# A nanobody against a Pseudomonas DUF7683 domain-containing protein

The target, a DUF7683 domain-containing protein from Pseudomonas: MTVFRAGKAPLKFEIHGAPTNSDDAVFETKLPTLTTEMLMPIMDWQSEADAVHSYLLTQEQASAIERLTAIPLPKDLELYISCHC

The starting nanobody, numbered sequentially like the target: QVQLQESGGGLVQPGGSLRLSCTASESLPPGYVMGWYRQISGKERELVARINGGGTPIDYSDSVKGRFTITRDNTKNTVYLQMNSLKRGDTAVYYCNALQLIRFKKDRIWGQGTQVTVSS

Here is the predicted structure of the unmutated complex.
Amino acid sequence: MTVFRAGKAPLKFEIHGAPTNSDDAVFETKLPTLTTEMLMPIMDWQSEADAVHSYLLTQEQASAIERLTAIPLPKDLELYISCHC
Amino acid sequence: QVQLQESGGGLVQPGGSLRLSCTASESLPPGYVMGWYRQISGKERELVARINGGGTPIDYSDSVKGRFTITRDNTKNTVYLQMNSLKRGDTAVYYCNALQLIRFKKDRIWGQGTQVTVSS
């Protein structure tokens, strides 16, 4: 089935991880099953416009994303979620 | 280019209080994490507290939990650090920081620092 939403494509999300003492990310994963709607309550975003920025995840947020996606996330890195628009 | 300006440092007796302010020269995107770091003389810079763009604190170092409170007023582009029950070990230069990860690299903005001295 081909359903096209006029006006915009869904945002795609990814996570990068960097050590606390390094500016370079050493971990990346894409999260193709996550939607803006699923992330809104986890990130406490006020509107869809908030989804276009990069955010440092709390441990609770990272755990919620692991549960939703079944993709394991490293515990020893600072994890940032962002979209690919 | 966004600049961060700290204020509120000074000399205070043990047990006293100070409130640090950090004002950004313009509004930062909500993805920027704002925070306070400190450098005690002879030591590496260490995290004190961080707050997200929505005004929810992210973390505090164990040494300041229960004594320091980070808050944010986005209408003033300002982050605050309320420091209560100050101890001599809190003597340091306190730096404001704004951080975002853009693609594969952290983007950091630092203030110039403000001295806090706890001494009788």
């Amino acid at each position: 089935m081909t359903v096209f939403r006029a006006g915009k494509a869904p945002l795609k999300f990814e996570i990068h991880g960097a050590p606390t003492n390094s500016d370079d990310a050493v971990f990346e994963t894409k999260l193709p099953t996550l939607t803006t709607e699923m992330l809104m309550p986890i990130m406490d975003w006020q509107s869809e416009a908030d989804a276009v920025h990069s955010y440092l995840l709390t441990q609770e947020q990272a755990s919620a994303i692991e549960r939703l996606t079944a993709i394991p996330l490293p515990k020893d890195l600072e994890l940032y979620i962002s979209c690919h628009c | 280019q966004v600049q961060l300006q700290e204020s509120g440092g000074g000399l205070v007796q043990p047990g006293g209080s100070l409130r640090l302010s950090c004002t950004a020269s313009e509004s930062l995107p909500p993805g920027y994490v704002m925070g306070w770091y400190r450098q005690i003389s002879g030591k590496e810079r260490e995290l004190v507290a961080r707050i997200n763009g929505g005004g929810t604190p992210i973390d505090y170092s164990d040494s300041v939990k229960g004594r320091f409170t980070i808050t944010r007023d986005n209408t003033k582009n300002t982050v605050y650090l309320q420091m209560n029950s100050l101890k001599r070990g809190d003597t340091a230069v306190y730096y404001c920081n704004a951080l975002q990860l853009i693609r594969f690299k952290k983007d950091r903005i630092w203030g110039q620092g403000t001295q806090v001295t706890v001494s009788s």

Every structure and outcome here came from computational prediction, and none was measured.

## CDR3 and CDR2

We began with Arg108Tyr in the binder's CDR3, where the arginine formed a salt bridge with target Asp23. The edit rendered the binder neither more nor less potent in the prediction. The tyrosine only grazed Asp23, while binder Asn52 gained a hydrogen bond to the backbone of target Leu56. Either the salt bridge mattered little or the new bond offset its loss. The starting design remained our baseline, the design to beat.

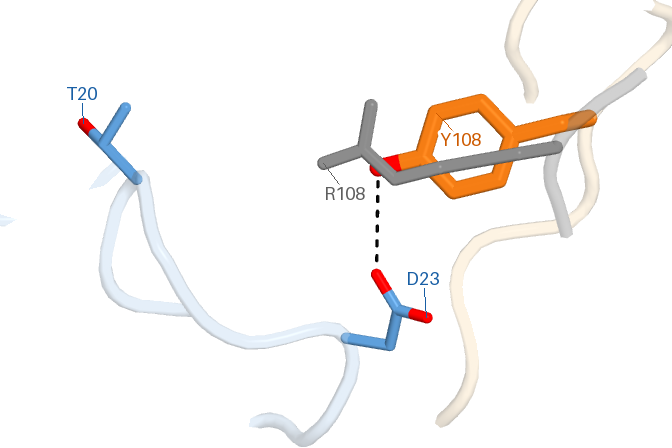
Arg108Tyr beside target Thr20 and Asp23, with the old side chain gray, the new one orange and target residues blue. Each close-up shows one of several predicted models, with close polar atoms joined by dashes; a bond that most other predictions lack is treated as absent in the text.

Next came Gly53Ser, at a CDR2 glycine with no stable contact. This mutant was predicted to bind about as well as the baseline. The serine brushed target Tyr55, apparently too lightly to matter, and was not kept.

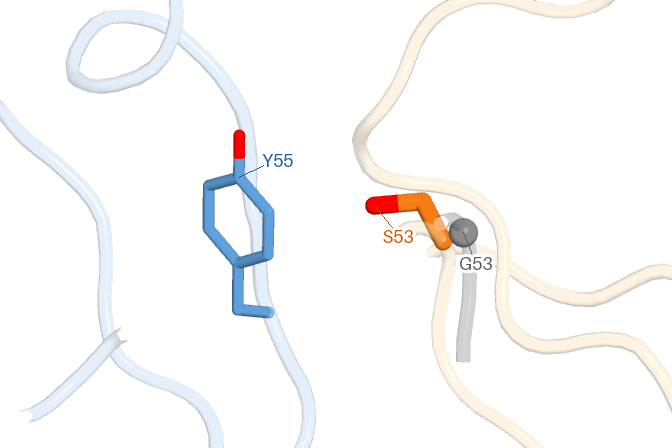
Gly53Ser near target Tyr55.

Arg103Asn+Lys106Arg took us back to CDR3. Binder Arg103 merely skimmed target His16, but Lys106 was busy. It hydrogen-bonded to the target backbone at Pro19 and Ser22, paired its own backbone with that of Asp23, lay against Asp23 and Tyr80, and formed a salt bridge with Glu78.

Set against the baseline, the mutant's modelled binding was indistinguishable. Asn103 made no lasting contact. Arg106 kept the lysine's partners and added hydrogen bonds to target Tyr80 and the Thr20 backbone. However, binder Leu101 lost its backbone hydrogen bond to target Ser54, and binder Phe104 let go of target Ala25. Gains and losses may have cancelled, and we kept neither edit.

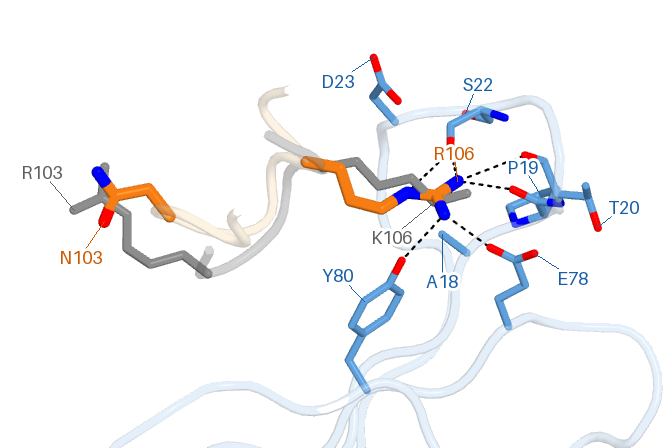
Arg103Asn+Lys106Arg with target Ala18, Pro19, Thr20, Ser22, Asp23, Glu78 and Tyr80.

## CDR3 along target His16 and Ala25

Phe104Gly removed a binder ring that rested on target His16, Ala25 and Glu28, at a position whose backbone also bonded to that of Ala25. The prediction put this mutant ahead of the baseline. Only the backbone hydrogen bond remained, so why would less contact help? The contacts alone did not say, but glycine can adopt angles that strain other residues, and it may have let the loop settle more comfortably. Gly104 entered the baseline.

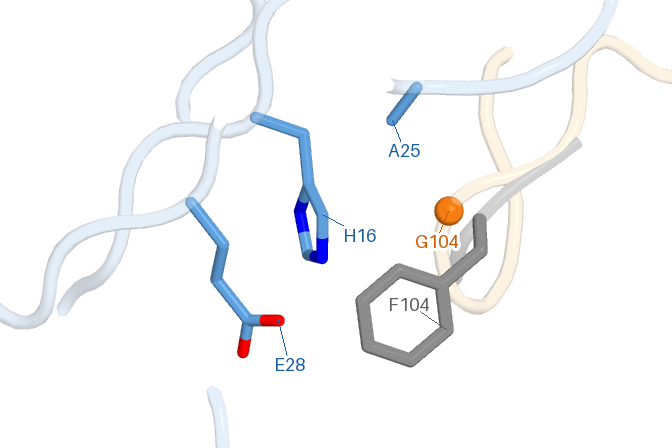
Phe104Gly with target His16, Ala25 and Glu28.

Then came Leu101Val+Gly104Asn. Binder Leu101 sat against target His16 and Tyr80 and made a backbone hydrogen bond to target Ser54, while Gly104 held the bond to Ala25. Predicted binding worsened. The mutant could not be placed on the target with confidence, so we had no new contacts to read. The shorter valine may have fallen short of the rings, or asparagine may have hindered the loop. Both edits were dropped.

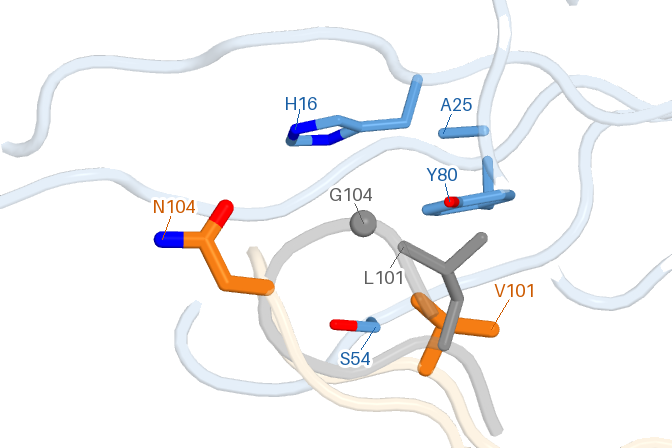
Leu101Val+Gly104Asn with target His16, Ala25, Ser54 and Tyr80.

Leu101Phe+Lys105Arg changed the same leucine, along with a binder lysine that leaned on target Asp23 and formed a salt bridge with Asp24. The pair rendered the binder far more potent in the prediction. Phe101 kept the leucine's contacts, now offering an aromatic face to His16 and Tyr80. Arg105 lay against both aspartates and formed salt bridges with both, as its broad guanidinium group is well suited to do. Either edit could have driven the gain, and both went into the baseline.

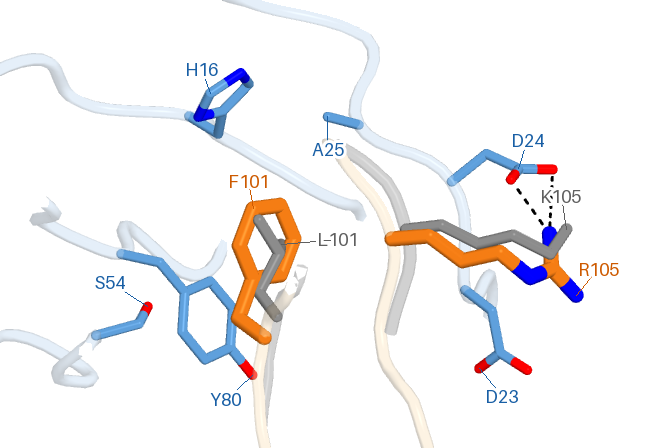
Leu101Phe+Lys105Arg with target His16, Asp23, Asp24, Ala25, Ser54 and Tyr80.

## The target's loops at Asp44 and Asp23

In Gly54Arg+Arg108His, the binder's CDR2 glycine had no steady partner, and Arg108 still had its salt bridge to target Asp23. This mutant was predicted to bind more avidly than the baseline. Arg54 reached the backbone of target Asp44 with a hydrogen bond, His108 hydrogen-bonded to Asp23, and binder Phe101 now also touched target Ala25. A long, positive side chain plausibly suited the acidic patch around Asp44, though its share could not be separated from the histidine's. We carried both forward.

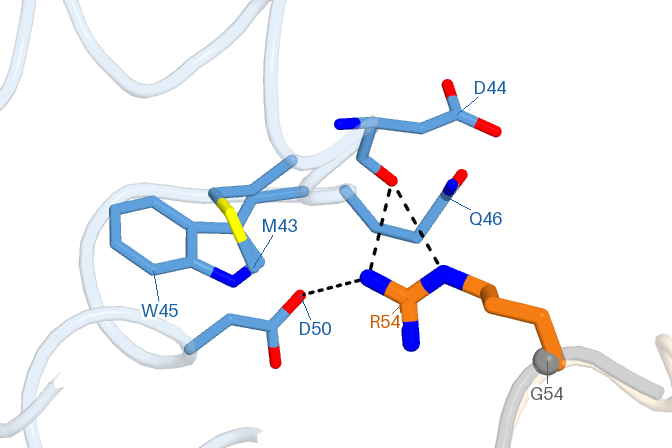
Gly54Arg with target Met43, Asp44, Trp45, Gln46 and Asp50.

Arg105Leu+Lys106Pro replaced two of the binder's positive charges. Arg105 engaged target Asp23 and Asp24, and Lys106 held Glu78, Tyr80 and the target backbone at Pro19, Thr20, Ser22 and Asp23. Against the baseline, modelled binding was inferior.

Leu105 turned to target His16, and Pro106 kept only its packing against Asp23 and Tyr80. The whole binder shifted. Its Tyr37 met target Asn21 and its Phe101 met target Ser54 and Tyr55, while its Pro29, Pro30 and Ile58 lost target His53, Tyr55 and Leu56, respectively. Neither new residue can form a salt bridge, and proline has no backbone NH to donate, so the loop had probably lost its polar anchors. The baseline stood.

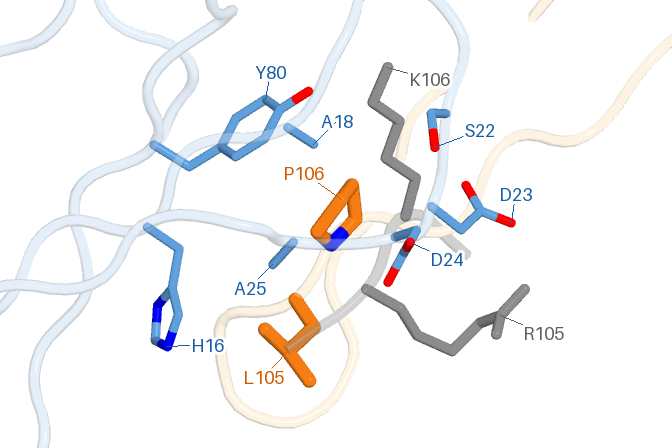
Arg105Leu+Lys106Pro with target His16, Ala18, Ser22, Asp23, Asp24, Ala25 and Tyr80.

## The target's aromatic surface

Pro30Ser+Phe101Leu changed a CDR1 proline that rested on target His53 and Tyr55, and the CDR3 ring that touched target His16, Ala25 and Tyr80. The mutant came out behind the baseline in the prediction. Ser30 traded the proline's packing for a hydrogen bond to Tyr55, and Leu101 lost Ala25 but kept the other contacts. Binder Arg54 settled against target Asp44, but binder Leu99 left Tyr80 and Arg105 stopped packing against Asp24. Poorer coverage of the target's rings was a plausible cause, through either edit, and neither was kept.

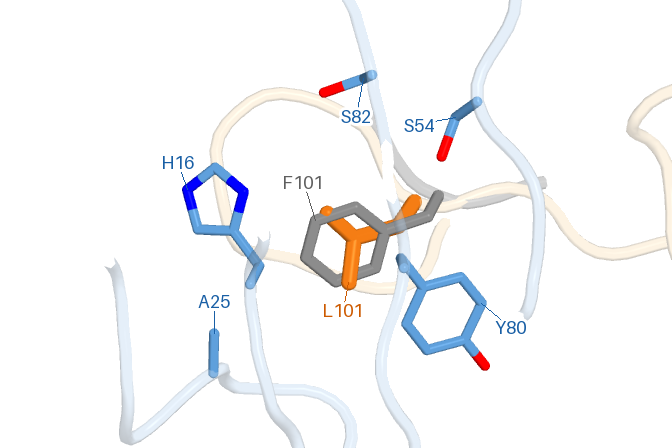
Phe101Leu with target His16, Ala25, Ser54, Tyr80 and Ser82.

Leu99Gln altered a binder leucine that lay against target Tyr80. Predicted binding held. The glutamine hydrogen-bonded to that same tyrosine, whose ring and hydroxyl can serve nonpolar and polar partners alike. It looked like an even trade, and Leu99 stayed.

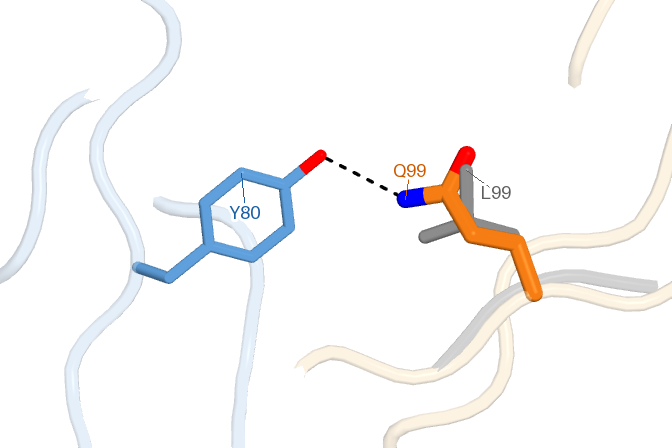
Leu99Gln beside target Tyr80.

Phe101Tyr added just a hydroxyl to the binder ring that touched target His16, Ala25 and Tyr80. It rendered the binder less potent in the model. Tyr101 kept His16, Tyr80 and the backbone bond to target Ser54, but lost Ala25. Again, binder Leu99 and Arg105 lost their packing against Tyr80 and Asp24. The hydroxyl found no new hydrogen bond and may have been awkward to accommodate, so we kept phenylalanine.

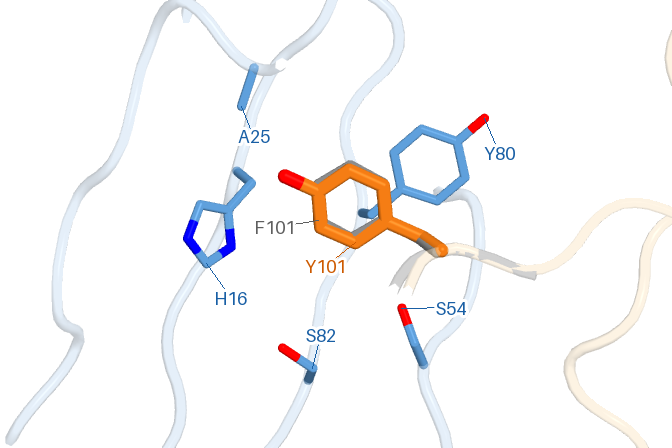
Phe101Tyr with target His16, Ala25, Ser54, Tyr80 and Ser82.

## CDR3 around target Tyr80 and away from the surface

Asp107Tyr changed a binder residue with no stable target contact. The mutant was expected to bind about as well as the baseline. The tyrosine found no partner either. Binder Phe101 gained packing against target Ser54 and lost Ala25, while binder Pro29 and Arg105 lost their packing against target His53 and Asp24. Those Ala25 and Asp24 contacts thus seemed dispensable, and unlikely by themselves to explain the setbacks at position 101. The edit was not kept.

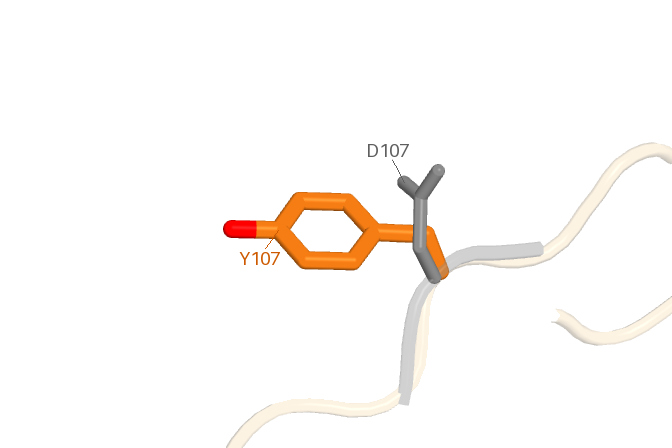
Asp107Tyr, with no target residue close enough to be drawn.

Leu99Gln+Gln100Glu combined the binder position on target Tyr80 with a neighbour that had no steady contact. Modelled binding was indistinguishable from the baseline's. Gln99 again hydrogen-bonded to Tyr80, and Glu100 engaged nothing, which probably explained why the added charge went unnoticed. The baseline was unchanged.

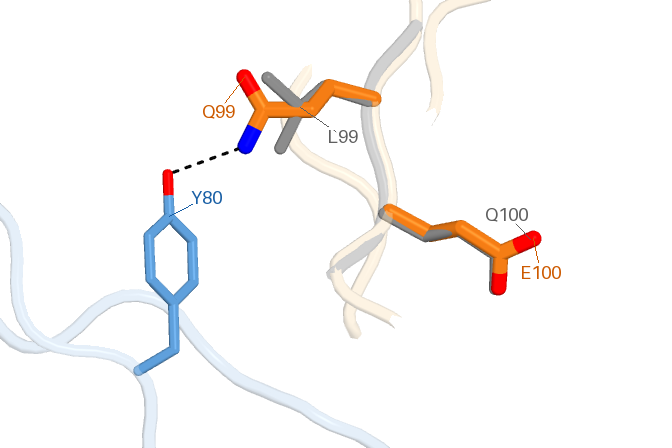
Leu99Gln+Gln100Glu with target Tyr80.

Leu99Gln+Asp107Tyr replaced that same leucine on target Tyr80, together with the binder's unengaged aspartate. The prediction put it level with the baseline. Gln99 made its hydrogen bond, Tyr107 stayed free, and the surrounding contacts moved just as they had with Asp107Tyr alone. The edits showed no sign of cooperating, and we left them out.

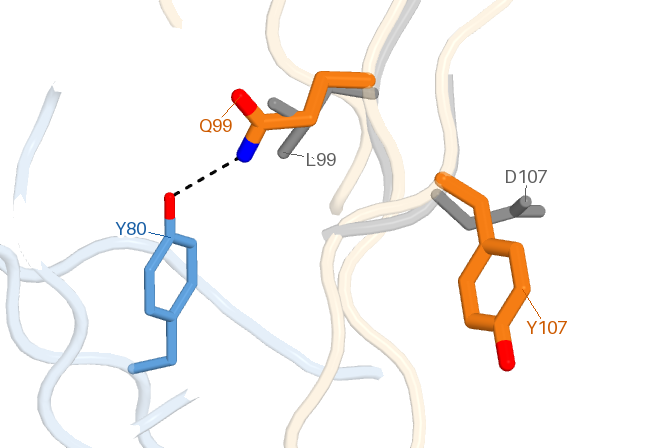
Leu99Gln+Asp107Tyr with target Tyr80.

Gln100Glu was then tried alone, again replacing a binder glutamine without a lasting partner. Predicted binding held. The glutamate also stayed clear of the target, suggesting that this side chain had little role in recognition. Gln100 remained.

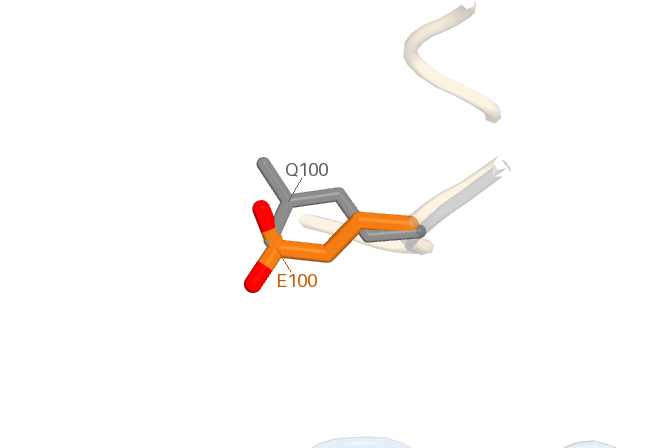
Gln100Glu, with no target residue near enough to be shown.

## CDR2 near target Asp44 and CDR3 near His16

Arg54Phe+Phe101Leu replaced the binder arginine bonded to the backbone of target Asp44, and the ring on target His16, Ala25 and Tyr80. The pair rendered the binder less potent in the prediction. Phe54 gave up the hydrogen bond and nestled against target Trp45, Asp50 and Tyr55. Leu101 kept His16 and Tyr80 but lost Ala25 and the backbone bond to target Ser54, and binder Arg105 no longer packed against Asp24. Both mutants that restored Leu101 had fallen behind, which cast suspicion on the leucine, but neither isolated it. Phe54 therefore remained an open question, and both edits were dropped.

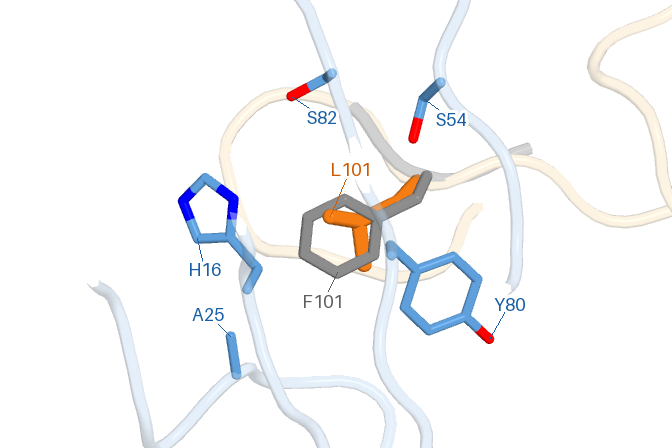
Phe101Leu with target His16, Ala25, Ser54, Tyr80 and Ser82.

## What this target wants

The best design carried Gly54Arg+Leu101Phe+Phe104Gly+Lys105Arg+Arg108His. It had a confidently modelled interface and was predicted to bind far better than the starting nanobody.

Its sequence: QVQLQESGGGLVQPGGSLRLSCTASESLPPGYVMGWYRQISGKERELVARINGRGTPIDYSDSVKGRFTITRDNTKNTVYLQMNSLKRGDTAVYYCNALQFIRGRKDHIWGQGTQVTVSS

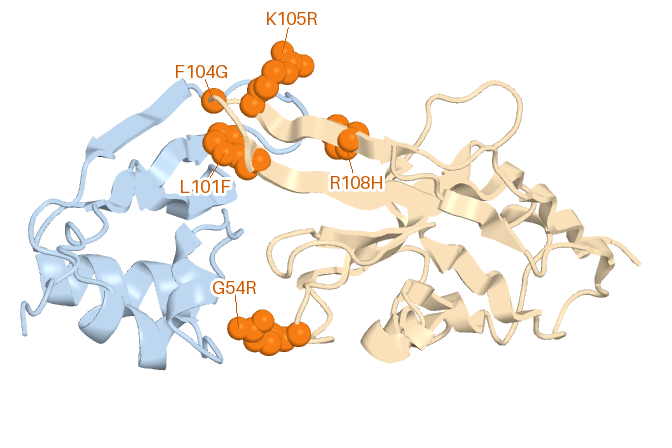
The final complex, with the target pale blue, the binder pale orange and the side chains that differ from the start as orange spheres.

So what did the predictions favor? CDR3 carried most of the interface. They favored phenylalanine at binder position 101, against target His16 and Tyr80, and glycine at 104, with its backbone bonded to target Ala25. The acidic surface suited long, positive side chains: arginine at binder 105 for target Asp23 and Asp24, and lysine, or perhaps arginine, at 106 for target Glu78 and the nearby loop backbone. Hydrogen bonds from binder Arg54 to the target's Asp44 backbone and from His108 to Asp23 were favored as a pair.

Around that core, binder Pro29, Pro30, Val33 and Ile58 covered target His53, Tyr55 and Leu56, and binder Arg50, never varied, formed a salt bridge with Glu78. Binder position 99 accepted leucine or glutamine against target Tyr80, while 53, 100 and 107 tolerated the changes tried.

The predictions argued against tyrosine at binder 101 and, less directly, against valine or leucine there, since those were tried only alongside other edits. They also disfavored replacing the positive pair at 105 and 106 with leucine and proline.